Reading a mostly stranded protein surface, one edit at a time

The surface in question is a face of strands with loops along its edges. It is a mixed patch: aromatic rings and small greasy side chains sit among acids, lysines and exposed backbone. The target is a DUF3224 domain-containing protein from Maritalea, and the sequence shown may be only one domain of it.

Target sequence: MKLSGTYTHFAWDETVVKQINDQQKLSEALVKEEFDGDLKGSASIKMQIFYCEEGTAQYHGFRLFNGTLKGEQGTLTILETGTWTKDKATTNWQIVEGSGTGAFEGATGNGGYEAGHTKQVDWHLELTR

The binder is a nanobody, a single antibody domain that reaches its target mainly through three loops. Its residues are numbered straight along the chain.

Starting binder sequence: QVQLVESGGGLVQPGGSLRLSCAASGIIGNIRGMGWYRQAPGKQRELVARSLYGSLTSYADSVKGRFTISRDNDKSTVYLQMNSLKPEDTAVYYCNIDWYNNNTKKVEDSWGQGTQVTVSS

Computed backbone of the complex, before any changes:
Amino acid sequence: MKLSGTYTHFAWDETVVKQINDQQKLSEALVKEEFDGDLKGSASIKMQIFYCEEGTAQYHGFRLFNGTLKGEQGTLTILETGTWTKDKATTNWQIVEGSGTGAFEGATGNGGYEAGHTKQVDWHLELTR
Amino acid sequence: QVQLVESGGGLVQPGGSLRLSCAASGIIGNIRGMGWYRQAPGKQRELVARSLYGSLTSYADSVKGRFTISRDNDKSTVYLQMNSLKPEDTAVYYCNIDWYNNNTKKVEDSWGQGTQVTVSS
């Protein structure tokens, strides 16, 4: 099934793990998010972010979603990987096989988003169960 | 009530420097991004520089290498260091914040009243 919706981050707690030089560092972040659309509820993502050149980064993390799939309650874990360049995030999602509960039992799939400095992120996810 | 207080504008000679600051107060929620826009007479408002959580920044091409954005999250304050100023930088500079309102659960924009920067000999 093809799913779409939005999310908005509302808390971003980031800590520098290692400063390498003036431009390069590794950070960790805990980001809290509100989802709407085909997935409605809340999520947290724990990320590692590597800042390389000015205005660029690579990141990965596990997003823990808790909410509804078109009104049916469950939980789901999504692996996120992506890059930030030229003021745009390009992100790939992969459902962690075996992570789904309730509405997400047996769920697999992938999706992602592209987003700039926007109030909300427009995402897509193809889910199979 | 959200208030943005800008300071640091003024008249400066070409090649000079100015430092703008903008302090935000009355936020019931989380600040997401802070930045500076400018509007010259007869032109549309344009992004100058923006900071998201301190580490991700963007700059207009015309100011890269001359302007530096920074922020102090503890004071909810954003700064713009403007070096090597040119007559083309003459504009009203507006502070903007993008923030999540805990009461409405929506992202909102708030704008300062603007501060004039004039670069002329």

Structures and outcomes alike were computed, not measured, so an experiment could tell a different story.

In the starting model, the binder's first loop lay along one target strand. Asn30 hydrogen-bonded to the backbone of the target's Phe10, and Arg32 to the backbone of His9, Thr118 and Lys119. The second loop crossed the middle: Tyr53 lay against the target's His9 and Trp12, Ser55 hydrogen-bonded to Lys25, Leu56 packed on Tyr51 and Trp84, and Ser58 hydrogen-bonded to Asp87. From the third loop, Tyr100 met Thr8 and Phe10, while Asp109 formed a salt bridge with Lys119.

The first candidate carried two edits, asparagine 30 to arginine and serine 55 to tyrosine. Asn30 had held the backbone of the target's Phe10 and packed on its ring; Ser55 had bonded to Lys25 and rested on Tyr51. The candidate ranked lower than the starting design, which remained the best design so far. Neither new side chain settled into a reliable position in the model, so the contacts cannot say which edit did the harm, or why.

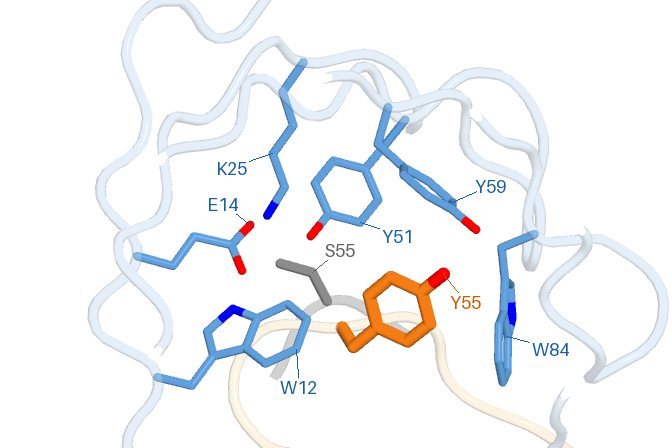
Serine 55 to tyrosine, with the variant laid onto the earlier design's pose: old side chain gray, new one orange, and target residues, including Trp12, Lys25 and Tyr51, blue. The close-ups each come from a single predicted structure, whose polar contacts are dashed; the discussion ignores those that don't recur across predictions.

The next candidate combined arginine 32 to tyrosine with leucine 52 to aspartate. Arg32 had made those three backbone hydrogen bonds and packed on the target's His9 and Lys119, whereas Leu52 had only brushed His9 and His117. In silico it underperformed by a wide margin, and the starting design stayed in front. The model gave no dependable placement for either new residue. Tyrosine lacks arginine's positive charge and much of its hydrogen-bonding capacity, which may have mattered here, though the aspartate came along with it.

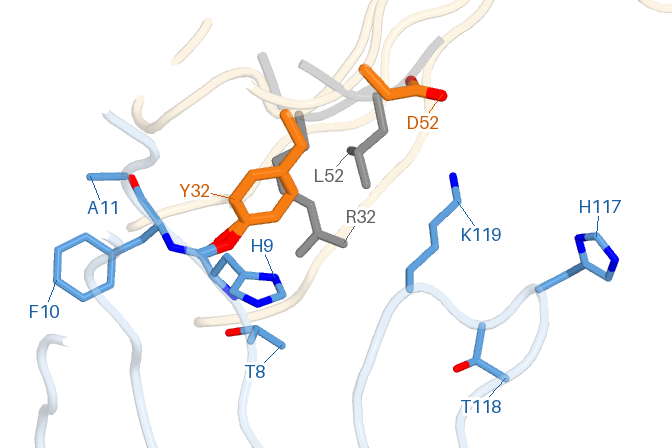
Arginine 32 to tyrosine and leucine 52 to aspartate, near the target's His9, Phe10, His117 and Lys119.

Leucine 52 to aspartate appeared again in the following candidate, this time with arginine 50 to asparagine. Arg50 had packed on the target's His117, close to where Leu52 made its light contact. The predicted affinity was lower, and the starting design was kept. Asp52 did gain a hydrogen bond to His117 and packed against it, and Val107 picked up Thr8, but Asn50 now just grazed the histidine. A likely factor is that asparagine is shorter than arginine and covers less; the new bond evidently did not make up the difference.

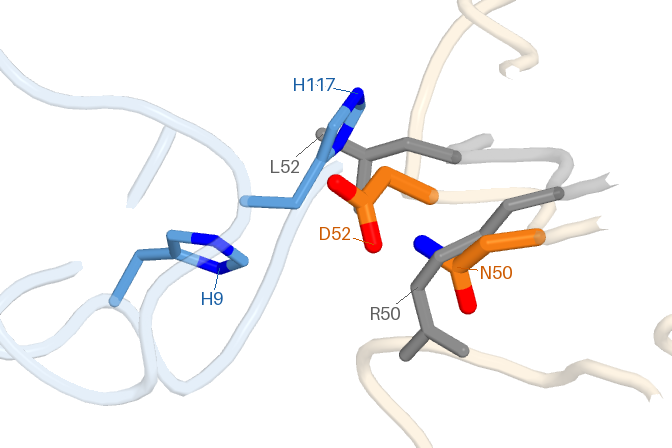
Leucine 52 to aspartate and arginine 50 to asparagine, beside the target's His9 and His117.

Then came tyrosine 53 to alanine together with tyrosine 100 to tryptophan. Tyr53 had covered the target's His9 and Trp12; Tyr100 had covered Thr8 and Phe10. This pair outperformed the starting design in silico and became the best design so far. Ala53 kept Trp12 but gave up His9, while Trp100 held Thr8 and Phe10 and added Glu34. The backbone of Ser55 also bonded to Tyr51, and Val107 reached Thr8, although Arg50 lost its packing on His117. Tryptophan's larger aromatic surface may have helped, but the two edits were not separated.

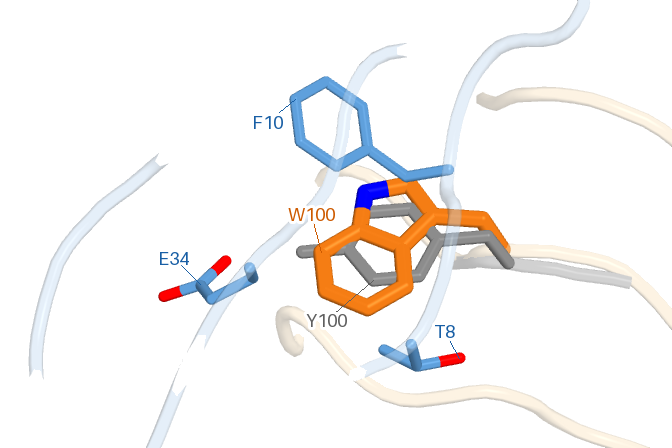
Tyrosine 100 to tryptophan, against the target's Thr8, Phe10 and Glu34.

On that new background, leucine 56 to valine was paired with tyrosine 59 to methionine. Leu56 had packed on the target's Tyr51 and Trp84, and Tyr59 had touched Glu54 lightly. The candidate was predicted to bind more weakly, so both edits were dropped. Val56 still met Trp84 but no longer Tyr51, and Met59 found no steady partner. Valine is smaller than leucine, which could account for the lost packing, though not necessarily for the whole drop.

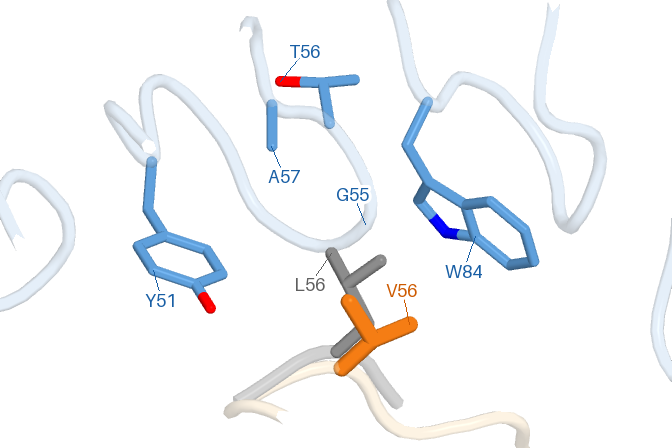
Leucine 56 to valine, near the target's Tyr51, Ala57 and Trp84.

Position 59 was then changed by itself, tyrosine 59 to asparagine. The tyrosine's only contact was that light touch on the target's Glu54. The predicted affinity barely moved, and the best design so far kept its tyrosine. Asn59 brushed Glu54 in the same way, so the side chain here probably contributes little.

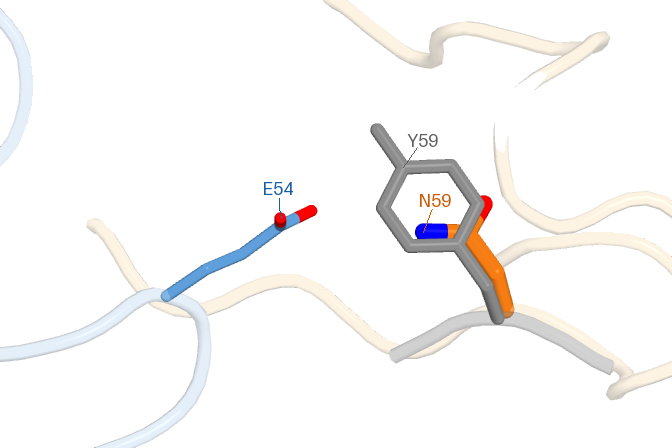
Tyrosine 59 to asparagine, beside the target's Glu54.

Another candidate took serine 58 to aspartate and turned tryptophan 100 back to tyrosine. In the best design so far, Ser58 hydrogen-bonded to the target's Asp87 and His117, and Trp100 packed on Thr8, Phe10 and Glu34. The modelled interaction got weaker, and neither edit was carried forward. Asp58 held His117 but lost Asp87, as might be expected when two negative charges are brought together. Tyr100 kept Thr8 and Phe10 and hydrogen-bonded to Glu34, so its share of the loss is uncertain.

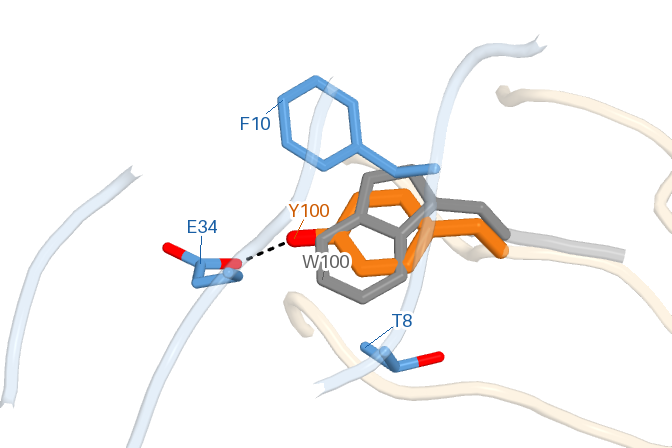
Tryptophan 100 to tyrosine, against the target's Thr8, Phe10 and Glu34.

Threonine 57 to valine and aspartate 109 to tyrosine were tried together next. Thr57 had made slight contacts with the target's Glu54, Gly55 and Asp87; Asp109 had held Lys119 through a salt bridge. The result was essentially level, and the best design so far was unchanged. Val57 made the same slight contacts, and Tyr109 packed on Lys119 in place of the salt bridge. Contact through a broad ring may have offset the lost charge pairing.

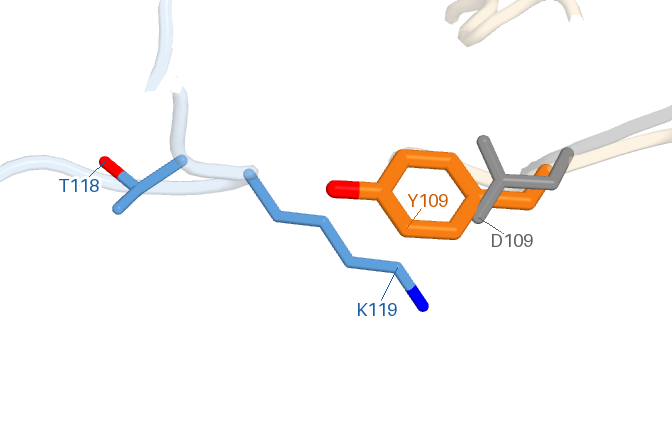
Aspartate 109 to tyrosine, near the target's Thr118 and Lys119.

Two leucines followed, arginine 32 to leucine and aspartate 109 to leucine. By now Arg32 hydrogen-bonded to the target's Thr8 and to the backbone of His9 and Lys119, and also packed on His9, with Asp109 still bridged to Lys119. This candidate ranked far lower and was set aside. Neither leucine had a trustworthy position in the model. Leucine's side chain can neither hydrogen-bond nor carry charge, a plausible handicap at both places, but their effects cannot be told apart.

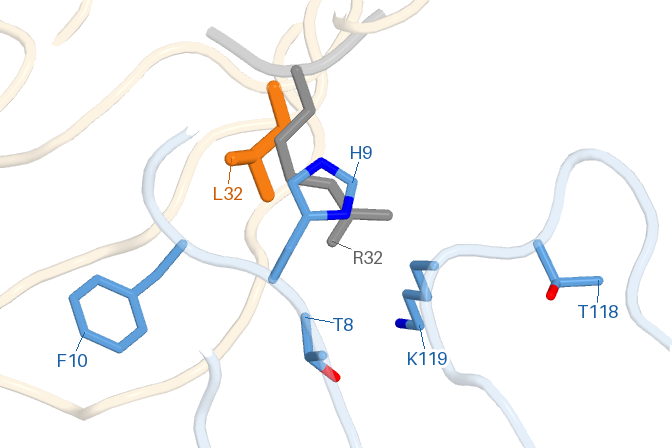
Arginine 32 to leucine, among the target's Thr8, His9, Phe10, Thr118 and Lys119.

Serine 55 to tyrosine returned, now alongside leucine 52 to methionine. Ser55 had bonded to the target's Lys25 and sat on Tyr51, while Leu52 packed on Trp84 and His117. The pair was predicted to bind more tightly and became the best design so far. Tyr55 spread over Glu14, Val16, Lys25 and Tyr51, and its backbone bond to Tyr51 remained. Met52 kept the same two partners as leucine. The wider reach of the tyrosine is the more visible change, but the gain belongs to the pair. Why this tyrosine fared differently in its earlier pairing is not settled by the contacts.

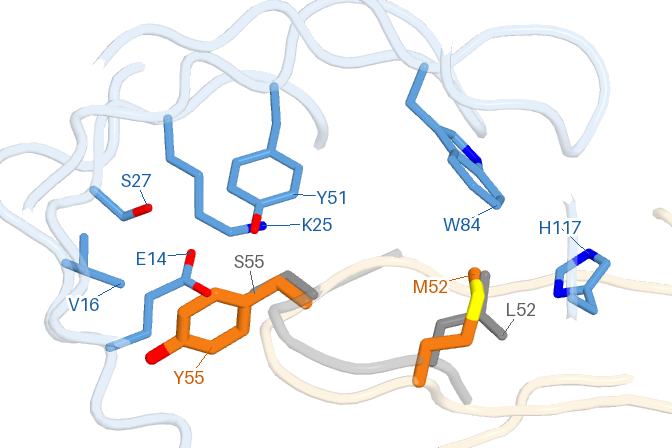
Serine 55 to tyrosine and leucine 52 to methionine, over the target's Glu14, Lys25, Tyr51, Trp84 and His117.

Next door, glycine 54 to serine was made alone. Gly54 had come near the target's Trp12, Glu14 and Tyr51 without real packing. The candidate ranked higher, and Ser54 joined the best design so far. It packed on Trp12, while Tyr55 gained a side-chain hydrogen bond to the backbone of Glu14 and Leu56 reached Thr56 and Ala57. Serine supplies a small side chain where glycine has none, which may be enough to fill the space beside the tryptophan.

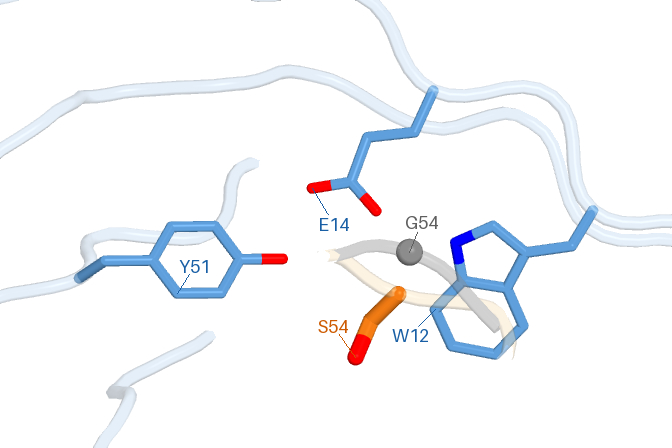
Glycine 54 to serine, near the target's Trp12, Glu14 and Tyr51.

The same position was then taken from serine 54 to lysine, again as a single edit. Ser54's packing on the target's Trp12 was the contact at stake. The predicted affinity was much lower, and serine was retained. Lys54 lost Trp12 and made only a faint contact with Glu14. Arg32 lost its bond to Thr8, and Tyr55 lost both of its hydrogen bonds. A long, charged side chain probably suits this small space poorly, even with an acid nearby.

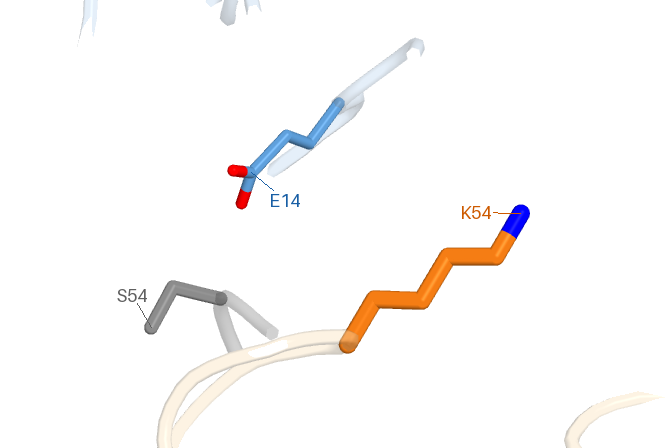
Serine 54 to lysine, with the old binder laid onto the new pose, beside the target's Glu14.

Tyrosine 55 to phenylalanine removed a single hydroxyl. Tyr55 had packed on the target's Glu14, Val16, Lys25, Ser27 and Tyr51, with its side chain bonded to the backbone of Glu14. The two versions came out about even, and the best design so far kept tyrosine. Phe55 retained all the packing and the backbone bond to Tyr51, losing only the bond to Glu14. That suggests the ring matters more here than the hydroxyl.

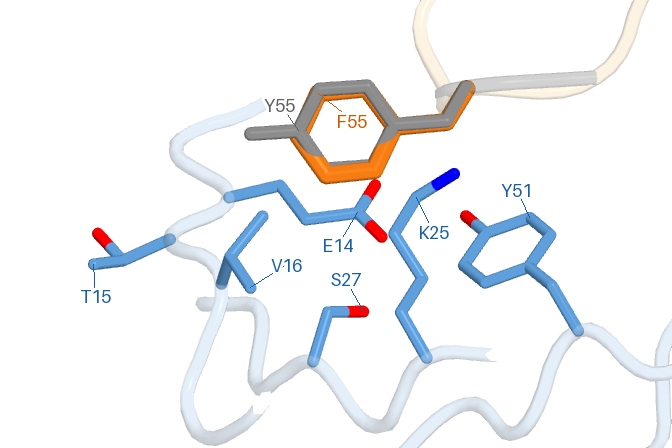
Tyrosine 55 to phenylalanine, over the target's Glu14, Val16, Lys25, Ser27 and Tyr51.

Methionine 52 to leucine was next combined with valine 107 to serine. Met52 had packed on the target's Trp84 and His117, and Val107 on Thr8 and Lys119. The candidate underperformed in silico, so methionine and valine stayed. Leu52 kept both partners, but Ser107 retained only a weak touch on Lys119, and Tyr55 lost its bond to Glu14. New contacts from Ser58 to His117 and from Asp98 to Lys119 did not rescue it. Serine's smaller, more polar side chain is a possible cause, though the pair was never split.

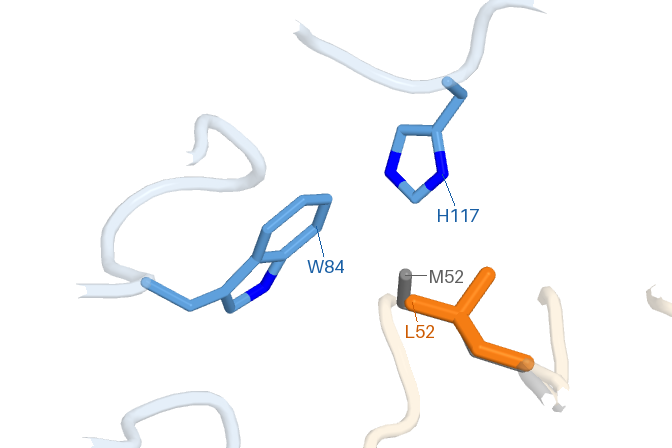
Methionine 52 to leucine, beside the target's Trp84 and His117.

Arginine 32 to glutamine was joined by tryptophan 100 to tyrosine. Arg32 had its bonds to the target's Thr8 and the backbone of His9 and Lys119; Trp100 covered Thr8, Phe10 and Glu34. The modelled interaction became far weaker, and both original residues were kept. Gln32 preserved Thr8 and His9 but lost Lys119, and Tyr100 lost Glu34. Glutamine is shorter and uncharged, which may explain its narrower reach; how much each edit cost is unknown.

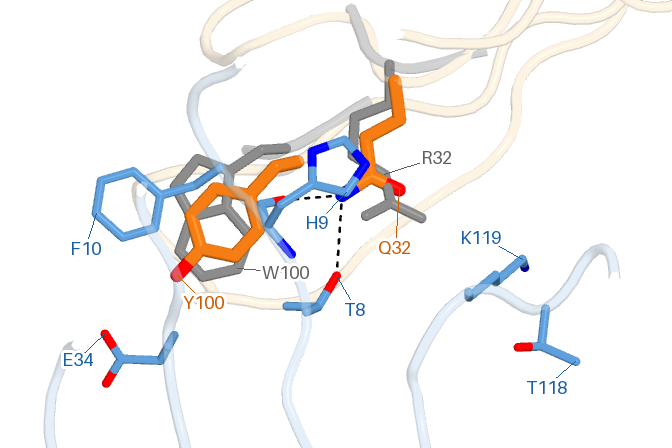
Arginine 32 to glutamine and tryptophan 100 to tyrosine, near the target's Thr8, His9, Phe10, Glu34 and Lys119.

The last candidate paired alanine 53 to asparagine with tyrosine 55 to glycine. Ala53 had packed on the target's Trp12, and Tyr55 had its broad coverage from Glu14 to Tyr51. It ranked far lower and was not adopted. The model placed neither new residue with confidence. Glycine has no side chain to replace the tyrosine's ring, a likely part of the loss, but the asparagine's role remains open.

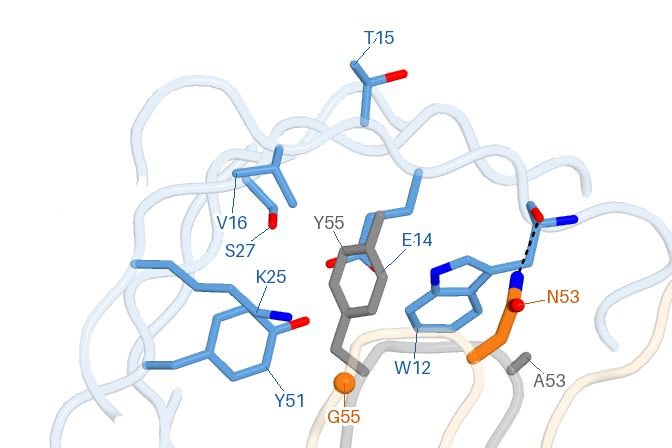
Tyrosine 55 to glycine and alanine 53 to asparagine, near the target's Trp12, Glu14, Lys25 and Tyr51.

The overall best was therefore the design completed by glycine 54 to serine. It carried Met52, Ala53, Ser54, Tyr55 and Trp100, and ranked far above the starting design, with a confidently modelled interface.

Final binder sequence: QVQLVESGGGLVQPGGSLRLSCAASGIIGNIRGMGWYRQAPGKQRELVARSMASYLTSYADSVKGRFTISRDNDKSTVYLQMNSLKPEDTAVYYCNIDWWNNNTKKVEDSWGQGTQVTVSS

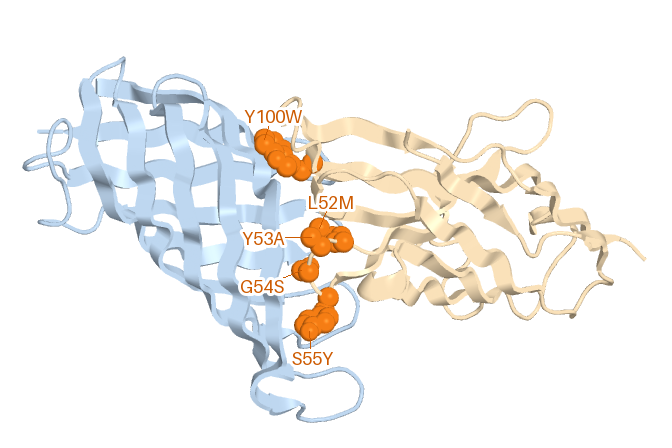
The whole final complex, target pale blue and binder pale orange, with the side chains that differ from the start as orange spheres.

So what did this target want from a binder, as far as the predictions go? They favored an aromatic ring at binder position 55, lying over the target's Glu14, Val16, Lys25 and Tyr51; tyrosine and phenylalanine did about equally well once the surrounding loop suited them. At position 54 they favored something small: serine beat glycine, and lysine was strongly disfavored, each tested alone.

They also favored keeping arginine at position 32, where it met Thr8, His9 and Lys119. Tyrosine, leucine and glutamine all went with large losses, though always beside a second edit. Tryptophan at position 100, over Thr8, Phe10 and Glu34, was in the better design each time it was compared with tyrosine, again never alone.

Other lessons are softer. Leucine at 56 and valine at 107 look worth keeping for their greasy packing, and serine at 58 for its bond to Asp87, where an added acid seems unwise. At 52, methionine or leucine could pack on Trp84 and His117, while aspartate appeared only in weaker candidates. Alanine at 53 sat well against Trp12. Position 109 accepted aspartate or tyrosine near Lys119, and position 59 tolerated asparagine. Overall, the predictions favored broad rings over the strands, small residues beside Trp12, and a well-anchored arginine at the edge, and they counseled against long charges or missing side chains in the middle of the second loop.